# Tuning a two-helix interface against a parvulin-like PPIase

The target is a parvulin-like PPIase; the sequence shown may be one domain of it.

Target sequence: MADKIKASHILIATADGERSRSQLSAEDAEAKIKELKEELDNGADFGELAKANSDCPSGADGGDLGFFGPNDMVPSFGAAAFKLEKGEASDVVKTSFGFHLILRTG

Starting binder, a 66-residue minibinder: MSETERNAGRLAWKMIGSERALERWTREWIVMNLGRPPTEAELRRQYAKFKIAFDEARAEAEAARR

This is the structural model for those sequences.
């Protein structure tokens, strides 16, 4: 068995240097991802939350990232993702790109 | 480019989808893999590799939407 996992994620991006784009402040992005975590804990479907809310291209696919190994991923996201059991969702994870929720699916 | 590097570049597209953020993605990835900050030359070489995989992933996603 390879040392890869399969995961999905939701990103709420923070304002980060694109002059022409409106982006959430860190405070607003954190509040939003926490709201999504509460919805997830109350039984919302992760993929549907990703489609409705995620700022990333994978959001259209329910946040699916496919399989990745520990060296494929940036450290803060990878560290959180590899601690998860299959079927487990993370708490809020901060990266330099914003705030994430991660669901391990394989 | 290694399988790991290709996958890291594709993940930068899927997770972030911003070319502006690709430089930050690359720097963080190198720090993890080298255990130290990259030189600017190392950063530029690695960025170029990731840009290839990033652009391929973007093109695949755009084609799928057609």
């Amino acid at each position: 068995m390879a040392d890869k996992i399969k995961a999905s994620h939701i990103l709420i991006a923070t304002a980060d240097g694109e002059r022409s784009r409106s982006q959430l402040s860190a405070e607003d992005a954190e509040a939003k991802i926490k709201e999504l975590k509460e919805e997830l804990d109350n039984g919302a479907d992760f993929g549907e939350l990703a489609k409705a809310n995620s700022d990333c291209p994978s959001g259209a696919d329910g946040g699916d990232l496919g399989f990745f190994g520990p060296n494929d991923m940036v450290p803060s996201f990878g560290a959180a993702a590899f601690k998860l059991e299959k079927g487990e969702a993370s708490d809020v994870v901060k990266t330099s790109f914003g705030f994430h929720l991660i669901l391990r699916t394989g | 480019m290694s399988e790991t590097e290709r996958n890291a570049g594709r993940l930068a597209w899927k997770m972030i989808g911003s070319e502006r953020a690709l430089e930050r993605w690359t720097r963080e990835w190198i720090v993890m893999n080298l255990g130290r900050p990259p030189t600017e030359a190392e950063l530029r070489r690695q960025y170029a590799k990731f840009k290839i995989a990033f652009d391929e992933a973007r093109a695949e996603a755009e084609a799928a939407r057609r």

The complexes described here are computed models, and each verdict on binding is inferred from those models, not measured.

## Lys14→Gln + Ala21→Lys

Both substitutions are on the binder. In the parent, Lys14 sits in the first helix, where its backbone hydrogen-bonds with the backbone of the target's Ser58 and its side chain lies against the target's Leu65. Ala21, in the second helix, touches the target's Phe97.

Predicted effect of Lys14→Gln + Ala21→Lys on target engagement: comparable to the parent, which is kept. Gln14 and Lys21 hold the same contacts as the residues they replace. Arg24 gains a hydrogen bond to the backbone of Ser96, while Asn7 loses one to the backbone of Phe67. The Ser58 bonds probably survive because they belong to the binder's backbone, not to the side chain that changes.

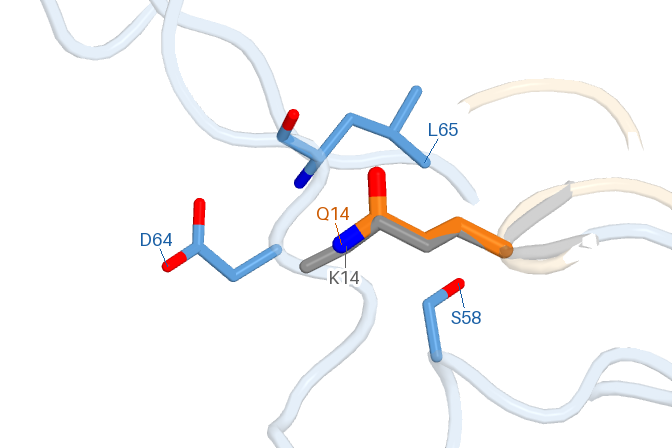
Close-up of Lys14→Gln, with the old side chain in gray, the new one in orange and the target's Ser58, Asp64 and Leu65 in blue. The close-ups each come from a single predicted structure, whose polar contacts are dashed; the text goes by what most predictions agree on, which may be fewer bonds.

## Leu11→Phe + Glu28→Leu

Leu11, in the binder's first helix, is buried against the target's Leu65, Phe68, Asp72 and Met73. Glu28, in the second helix, hydrogen-bonds to the target's Ser96.

The Leu11→Phe + Glu28→Leu variant shows much poorer predicted binding, and the parent stays. The model no longer places the binder reliably, so new contacts cannot be read. One likely cost is at position 28, where leucine cannot hydrogen-bond to Ser96 through its side chain. The bulkier ring at position 11 may hurt as well; the pair does not separate them.

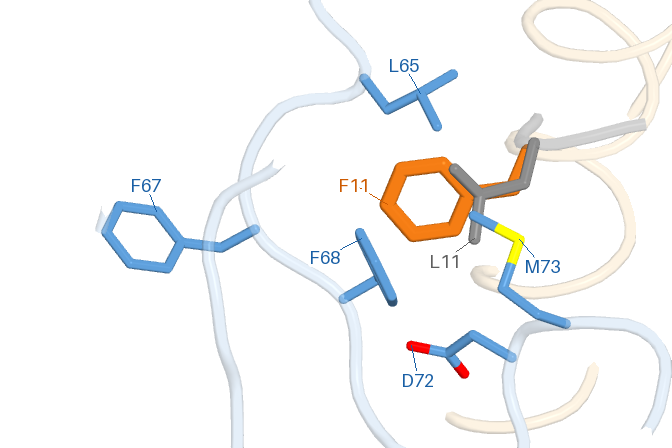
Close-up of Leu11→Phe, with the target's Leu65, Phe67, Phe68, Asp72 and Met73 drawn.

## Leu11→Pro + Lys14→Pro

The same Leu11 contacts are at stake here, together with Lys14's backbone bonds to Ser58 and its contact with Leu65. Both positions lie within the binder's first helix.

What Leu11→Pro + Lys14→Pro produces, where the target is concerned, is far weaker predicted binding. The parent is retained, and the variant has no dependable placement from which to read contacts. Proline fits poorly inside a helix, so the likely damage is to the helix that carries these residues, beyond the loss of two side chains.

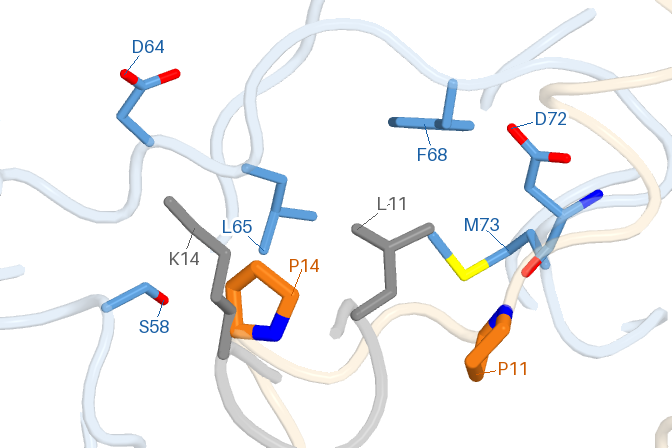
Close-up of Leu11→Pro and Lys14→Pro, laid onto the earlier design's pose, with the target's Ser58, Asp64, Leu65, Phe68, Asp72 and Met73 drawn.

## Lys14→Gln + Arg24→Val

Lys14 is again replaced by glutamine. Its partner this time is Arg24, in the binder's second helix, which forms a salt bridge with the target's Asp16 and lies against Ser96 and Phe97.

In this model, Lys14→Gln + Arg24→Val appears to leave the binder no better or worse at binding the target, so the parent is unchanged. Gln14 keeps the backbone bonds to Ser58 but loses Leu65. Val24 gives up Asp16 and Ser96 and keeps Phe97. Asn7 also loses its bond to the backbone of Phe67. Valine's nonpolar contact with Phe97 may offset part of what the lost charge pair contributed.

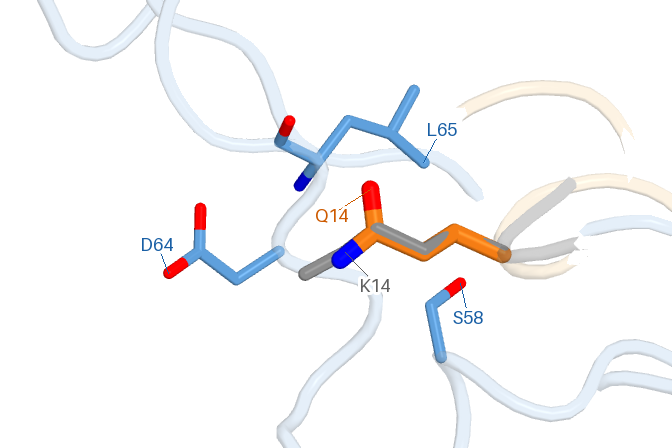
Close-up of Lys14→Gln, with the target's Ser58, Asp64 and Leu65 drawn.

## Asn7→Arg + Trp13→Phe + Ala21→Leu + Arg24→Tyr

In the parent's first helix, Asn7 hydrogen-bonds to the target's Asp72 and to the backbone of Phe67, while Trp13 lies against Pro57. In the second helix, Ala21 touches Phe97, and Arg24 pairs with Asp16 beside Ser96 and Phe97.

Predicted consequence of Asn7→Arg + Trp13→Phe + Ala21→Leu + Arg24→Tyr: weakened binding, and the parent stays. Arg7 gains a salt bridge with Asp72 but also comes close to the target's Lys4. Phe13 and Leu21 keep their predecessors' contacts, whereas Tyr24 only grazes Ser96 and Phe97. Met15 gains Phe97 and His100 but loses Leu65, and Thr4 loses Asp72. Repulsion between Arg7 and Lys4 is a plausible cost, though four simultaneous changes leave the cause unsettled.

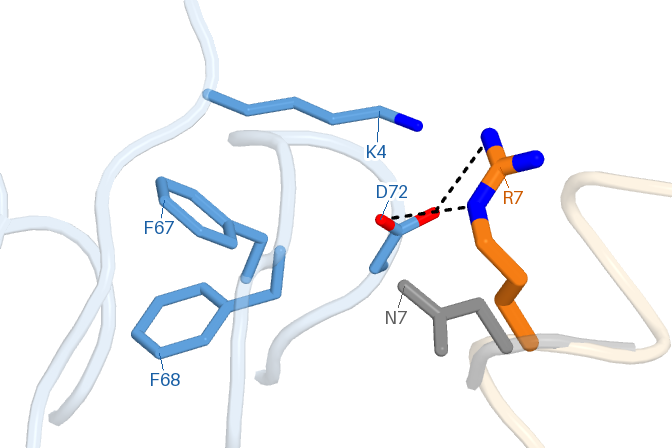
Close-up of Asn7→Arg, with the target's Lys4, Phe67, Phe68 and Asp72 drawn.

## Thr4→Ile + Ile16→Leu + Arg20→Met + Glu28→Asn

Thr4 and Ile16 belong to the first helix: Thr4 lies against the target's Asn71 and Asp72, Ile16 against Phe97. In the second helix, Arg20 rests on the target's Glu18 and Glu28 hydrogen-bonds to Ser96.

Predicted effect of Thr4→Ile + Ile16→Leu + Arg20→Met + Glu28→Asn on target engagement: greatly reduced relative to the parent, which remains in place. No trustworthy pose survives to show the new contacts. Ile4 would set a greasy side chain beside polar Asn71 and charged Asp72, a likely mismatch, but the individual shares of the loss are unknown.

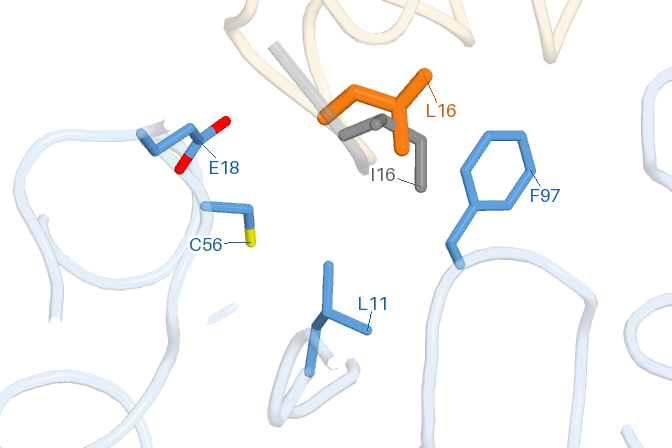
Close-up of Ile16→Leu, with the target's Leu11, Glu18, Cys56 and Phe97 drawn.

## Lys14→Gln + Met32→Phe

Lys14→Gln appears once more, now with a change at Met32. That residue sits in the binder's second helix, against the target's Asn71 and Pro75.

The Lys14→Gln + Met32→Phe variant shows better predicted binding and becomes the new parent. Gln14 retains both the Ser58 backbone bonds and Leu65, and Phe32 touches the same two residues as Met32. Asn7 loses its bond to the backbone of Phe67, and Met15 loses Met73. Phenylalanine's flat, nonpolar ring may suit Pro75 better than methionine. Lys14→Gln made little difference in two earlier pairings, which points towards position 32 without proving it.

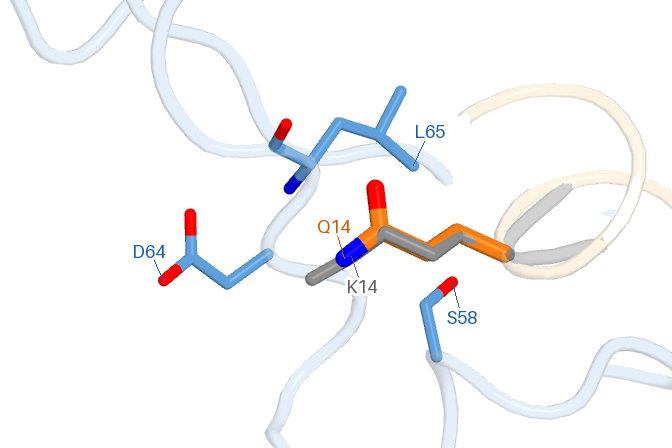
Close-up of Lys14→Gln, with the target's Ser58, Asp64 and Leu65 drawn.

## Asn7→Pro + Ala8→Tyr + Gln14→Asn

All three positions are in the first helix. In the new parent, Asn7 hydrogen-bonds to Asp72 and lies against it, Ala8 touches the same aspartate, and Gln14 has the backbone bonds to Ser58 plus contact with Leu65.

What Asn7→Pro + Ala8→Tyr + Gln14→Asn produces, where the target is concerned, is far weaker predicted binding. The parent holds, and the variant's contacts cannot be read with confidence. Proline at position 7 probably disturbs the helix, although the much larger side chain at position 8 could also contribute.

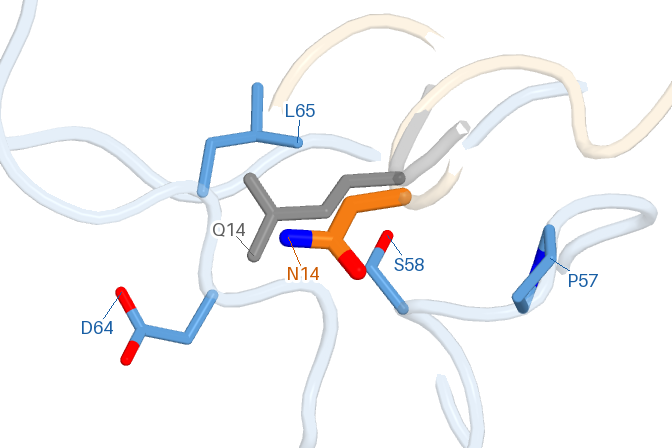
Close-up of Gln14→Asn, with the target's Pro57, Ser58, Asp64 and Leu65 drawn.

## Arg20→Ile + Glu28→Ile

Both residues are in the second helix. Arg20 has only marginal contact with the target's Arg19, while Glu28 hydrogen-bonds to Ser96.

In this model, Arg20→Ile + Glu28→Ile appears to leave the binder worse at binding the target, and the parent is kept. Ile20 has no lasting contact. Ile28 gains Val74, Pro75 and Phe97, and Met15 gains Met73, but Trp25 loses Met73 and Phe32 loses Asn71. The new nonpolar contacts apparently do not repay the lost hydrogen bond to Ser96.

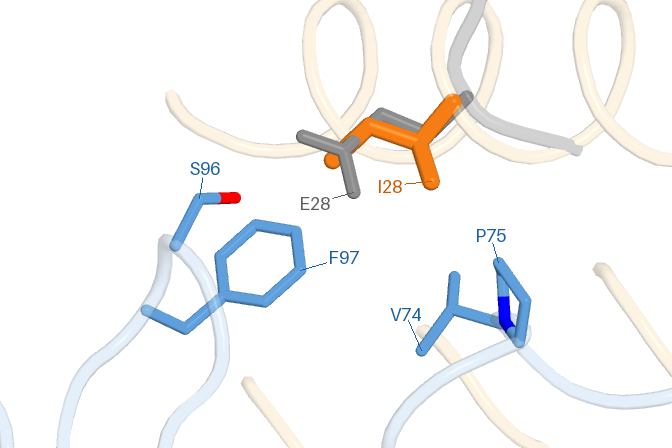
Close-up of Glu28→Ile, with the target's Val74, Pro75, Ser96 and Phe97 drawn.

## Ala8→Leu + Ile16→Leu

Here the first helix changes at both ends of its contact surface: Ala8 lies against Asp72, and Ile16 against Phe97.

Predicted consequence of Ala8→Leu + Ile16→Leu: severely weakened binding, with the parent retained. Leu8 hardly meets Asp72, while Leu16 keeps Phe97. Met15 gains Met73 and Arg20 gains a salt bridge with Glu18, but Phe32 loses Asn71. These contacts do not account for so large a drop; leucine's extra bulk at position 8 is one possibility.

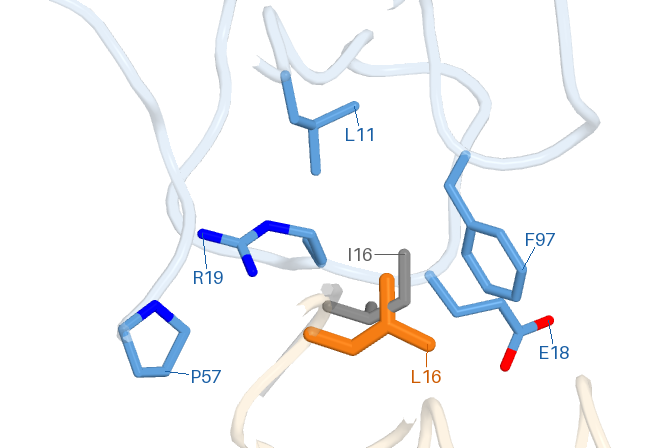
Close-up of Ile16→Leu, with the target's Leu11, Glu18, Arg19, Pro57 and Phe97 drawn.

## Thr4→His + Ser18→Lys

Thr4 lies against the target's Asn71 and Asp72 from the first helix. Ser18, in the loop between the binder's first two helices, has slight contact with Arg19.

Predicted effect of Thr4→His + Ser18→Lys on target engagement: reduced relative to the parent, which stays. His4 hydrogen-bonds to Asp72 but no longer touches Asn71. Lys18 finds no stable partner, and Met15 gains Met73. The contacts give no clear reason for the decline.

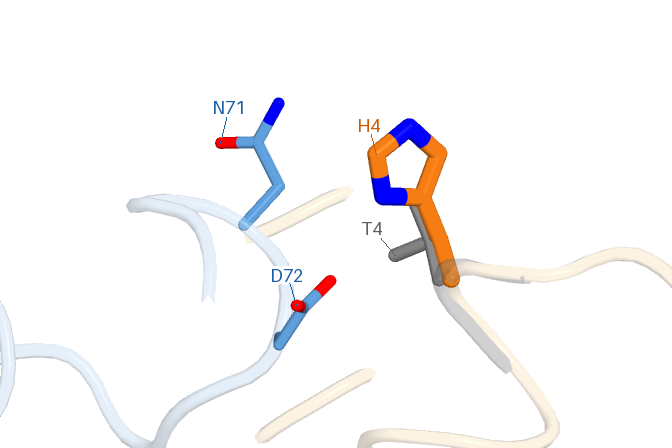
Close-up of Thr4→His, with the target's Asn71 and Asp72 drawn.

## Thr4→Ser + Ala8→Gly + Ala21→Lys + Trp29→Tyr

Thr4 and Ala8 both meet Asp72 from the first helix, and Thr4 also touches Asn71. In the second helix, Ala21 lies against Phe97, and Trp29 hydrogen-bonds to the backbone of Asn71.

The Thr4→Ser + Ala8→Gly + Ala21→Lys + Trp29→Tyr variant shows better predicted binding and becomes the parent. Ser4 hydrogen-bonds to Asp72, Gly8 has little contact left, and Lys21 keeps Phe97. Tyr29 trades the Asn71 bond for contact with Asp72, and Met15 regains Met73. Smaller side chains at positions 4 and 8 may fit this edge more easily, but the four effects are not separated.

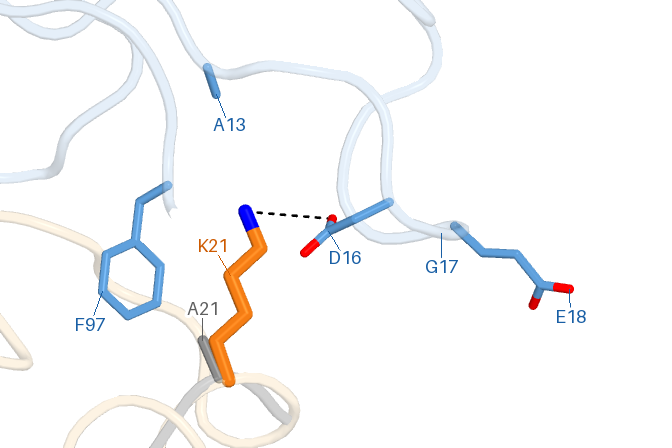
Close-up of Ala21→Lys, with the target's Ala13, Asp16, Gly17, Glu18 and Phe97 drawn.

## Pro37→Glu + Gln46→Ile + Phe54→Tyr

These substitutions fall away from the interface. Pro37 is in a loop, Gln46 and Phe54 are in the third helix, and none has a steady target contact.

What Pro37→Glu + Gln46→Ile + Phe54→Tyr produces, where the target is concerned, is tighter predicted binding, and the variant is carried forward as the parent. The new residues do not touch the target either, so direct contacts cannot explain the gain. An indirect effect through the binder's own fold is possible.

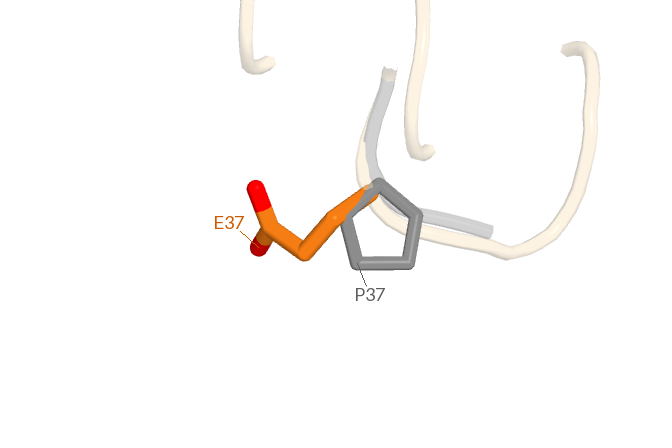
Close-up of Pro37→Glu, with no target residue close enough to be drawn.

## Glu3→Asp + Ser4→Asp + Glu28→Phe + Phe32→Tyr

At the start of the first helix, Glu3 forms a salt bridge with the target's Lys4, and Ser4 hydrogen-bonds to Asp72. In the second helix, Glu28 lies against Val74 and hydrogen-bonds to Ser96, while Phe32 covers Asn71 and Pro75.

In this model, Glu3→Asp + Ser4→Asp + Glu28→Phe + Phe32→Tyr appears to leave the binder far worse at binding the target. The parent stays, and the variant's pose is too uncertain to yield contacts. Asp4 would bring a negative charge towards the target's negative Asp72, a probable source of repulsion, though not necessarily the only problem.

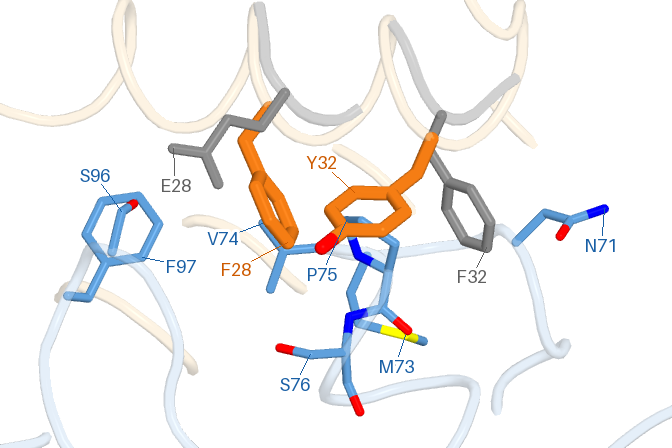
Close-up of Glu28→Phe and Phe32→Tyr, laid onto the earlier design's pose, with the target's Asn71, Met73, Val74, Pro75, Ser76, Ser96 and Phe97 drawn.

## Glu3→Trp + Gln14→Lys + Glu28→Lys + Tyr29→Lys

Glu3 pairs with Lys4, and Gln14 has its backbone bonds to Ser58 and its contact with Leu65. Glu28 meets Val74 and Ser96, and Tyr29 lies against Asp72. The change at position 14 restores the starting residue.

Predicted consequence of Glu3→Trp + Gln14→Lys + Glu28→Lys + Tyr29→Lys: severely weakened binding, so the parent is kept. The new contacts cannot be resolved. Tryptophan at position 3 has no negative charge to pair with Lys4, which is a likely part of the loss.

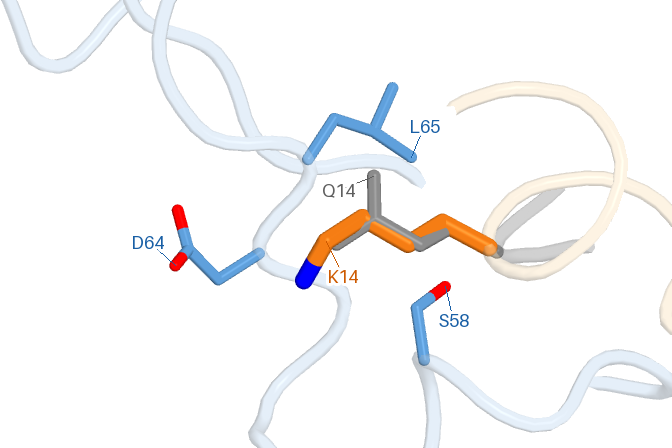
Close-up of Gln14→Lys, with the target's Ser58, Asp64 and Leu65 drawn.

## Trp13→Phe + Arg58→Lys

Trp13, in the first helix, lies against the target's Pro57. Arg58, in the third helix, has no steady target contact.

Predicted effect of Trp13→Phe + Arg58→Lys on target engagement: comparable to the parent, which is not replaced. Phe13 still covers Pro57, and Lys58 remains clear of the target. Both changes are conservative: one keeps an aromatic ring, the other a positive charge.

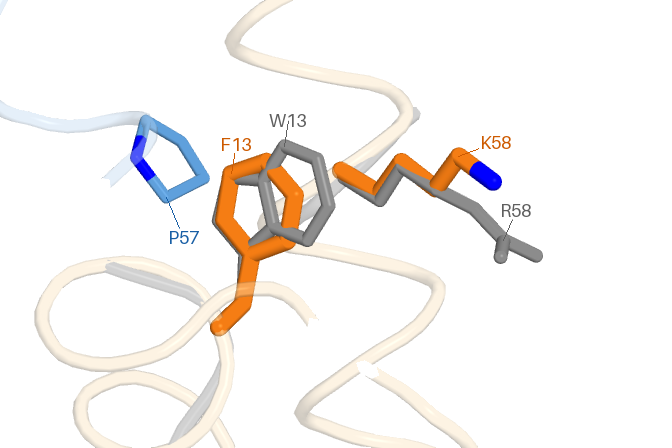
Close-up of Trp13→Phe and Arg58→Lys, with the target's Pro57 drawn.

## The final design

The overall best is the parent that gained Pro37→Glu + Gln46→Ile + Phe54→Tyr, and it is predicted to bind far better than the starting design.

Final binder: MSESERNGGRLAWQMIGSERKLERWTREYIVFNLGREPTEAELRRIYAKFKIAYDEARAEAEAARR

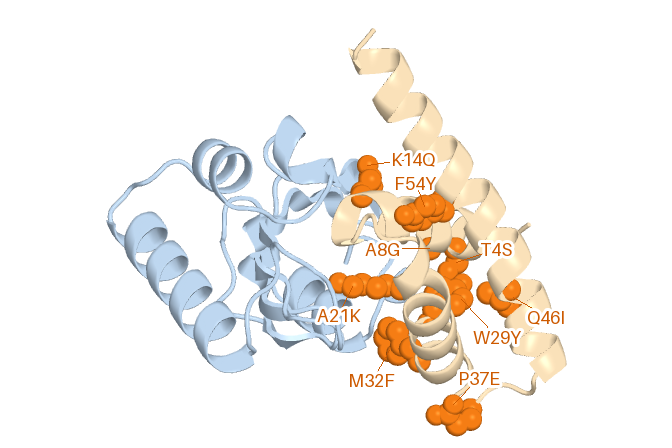
The whole final complex, with the target in pale blue, the binder in pale orange and the side chains that differ from the start as orange spheres.

## What this target wants from a binder

The predictions favor two binder helices that divide the work. In the first, Leu11 and Met15 fill a nonpolar patch that includes the target's Leu65 and Met73. Both variants that replace Leu11 fare far worse, each alongside another change; Met15 is never substituted. An aromatic residue at position 13 suits Pro57, and phenylalanine seems to serve about as well as tryptophan. Position 14 works mainly through its backbone bonds to Ser58, so lysine and glutamine are both tolerated. Proline within this helix is best avoided.

The edge near Asp72 favors small or polar binder residues, with Ser4 and Asn7 both hydrogen-bonding to it. Bulk at position 8 and added negative charge at position 4 look risky, but neither was tested alone. Glu3 complements the target's Lys4.

In the second helix, Glu28 is the choice to keep: every variant that replaces it is predicted to do worse, though always with other changes present. Phe32 suits Asn71 and Pro75, while Trp25, never varied, covers Met73, Val74 and Phe97. Arg24 pairs with Asp16, yet valine there, alongside Lys14→Gln, costs little. Lys21 is compatible with Phe97 and lies near Asp16 in the final model.

Finally, residues away from the interface deserve attention too, since one predicted gain comes with no new target contact at all.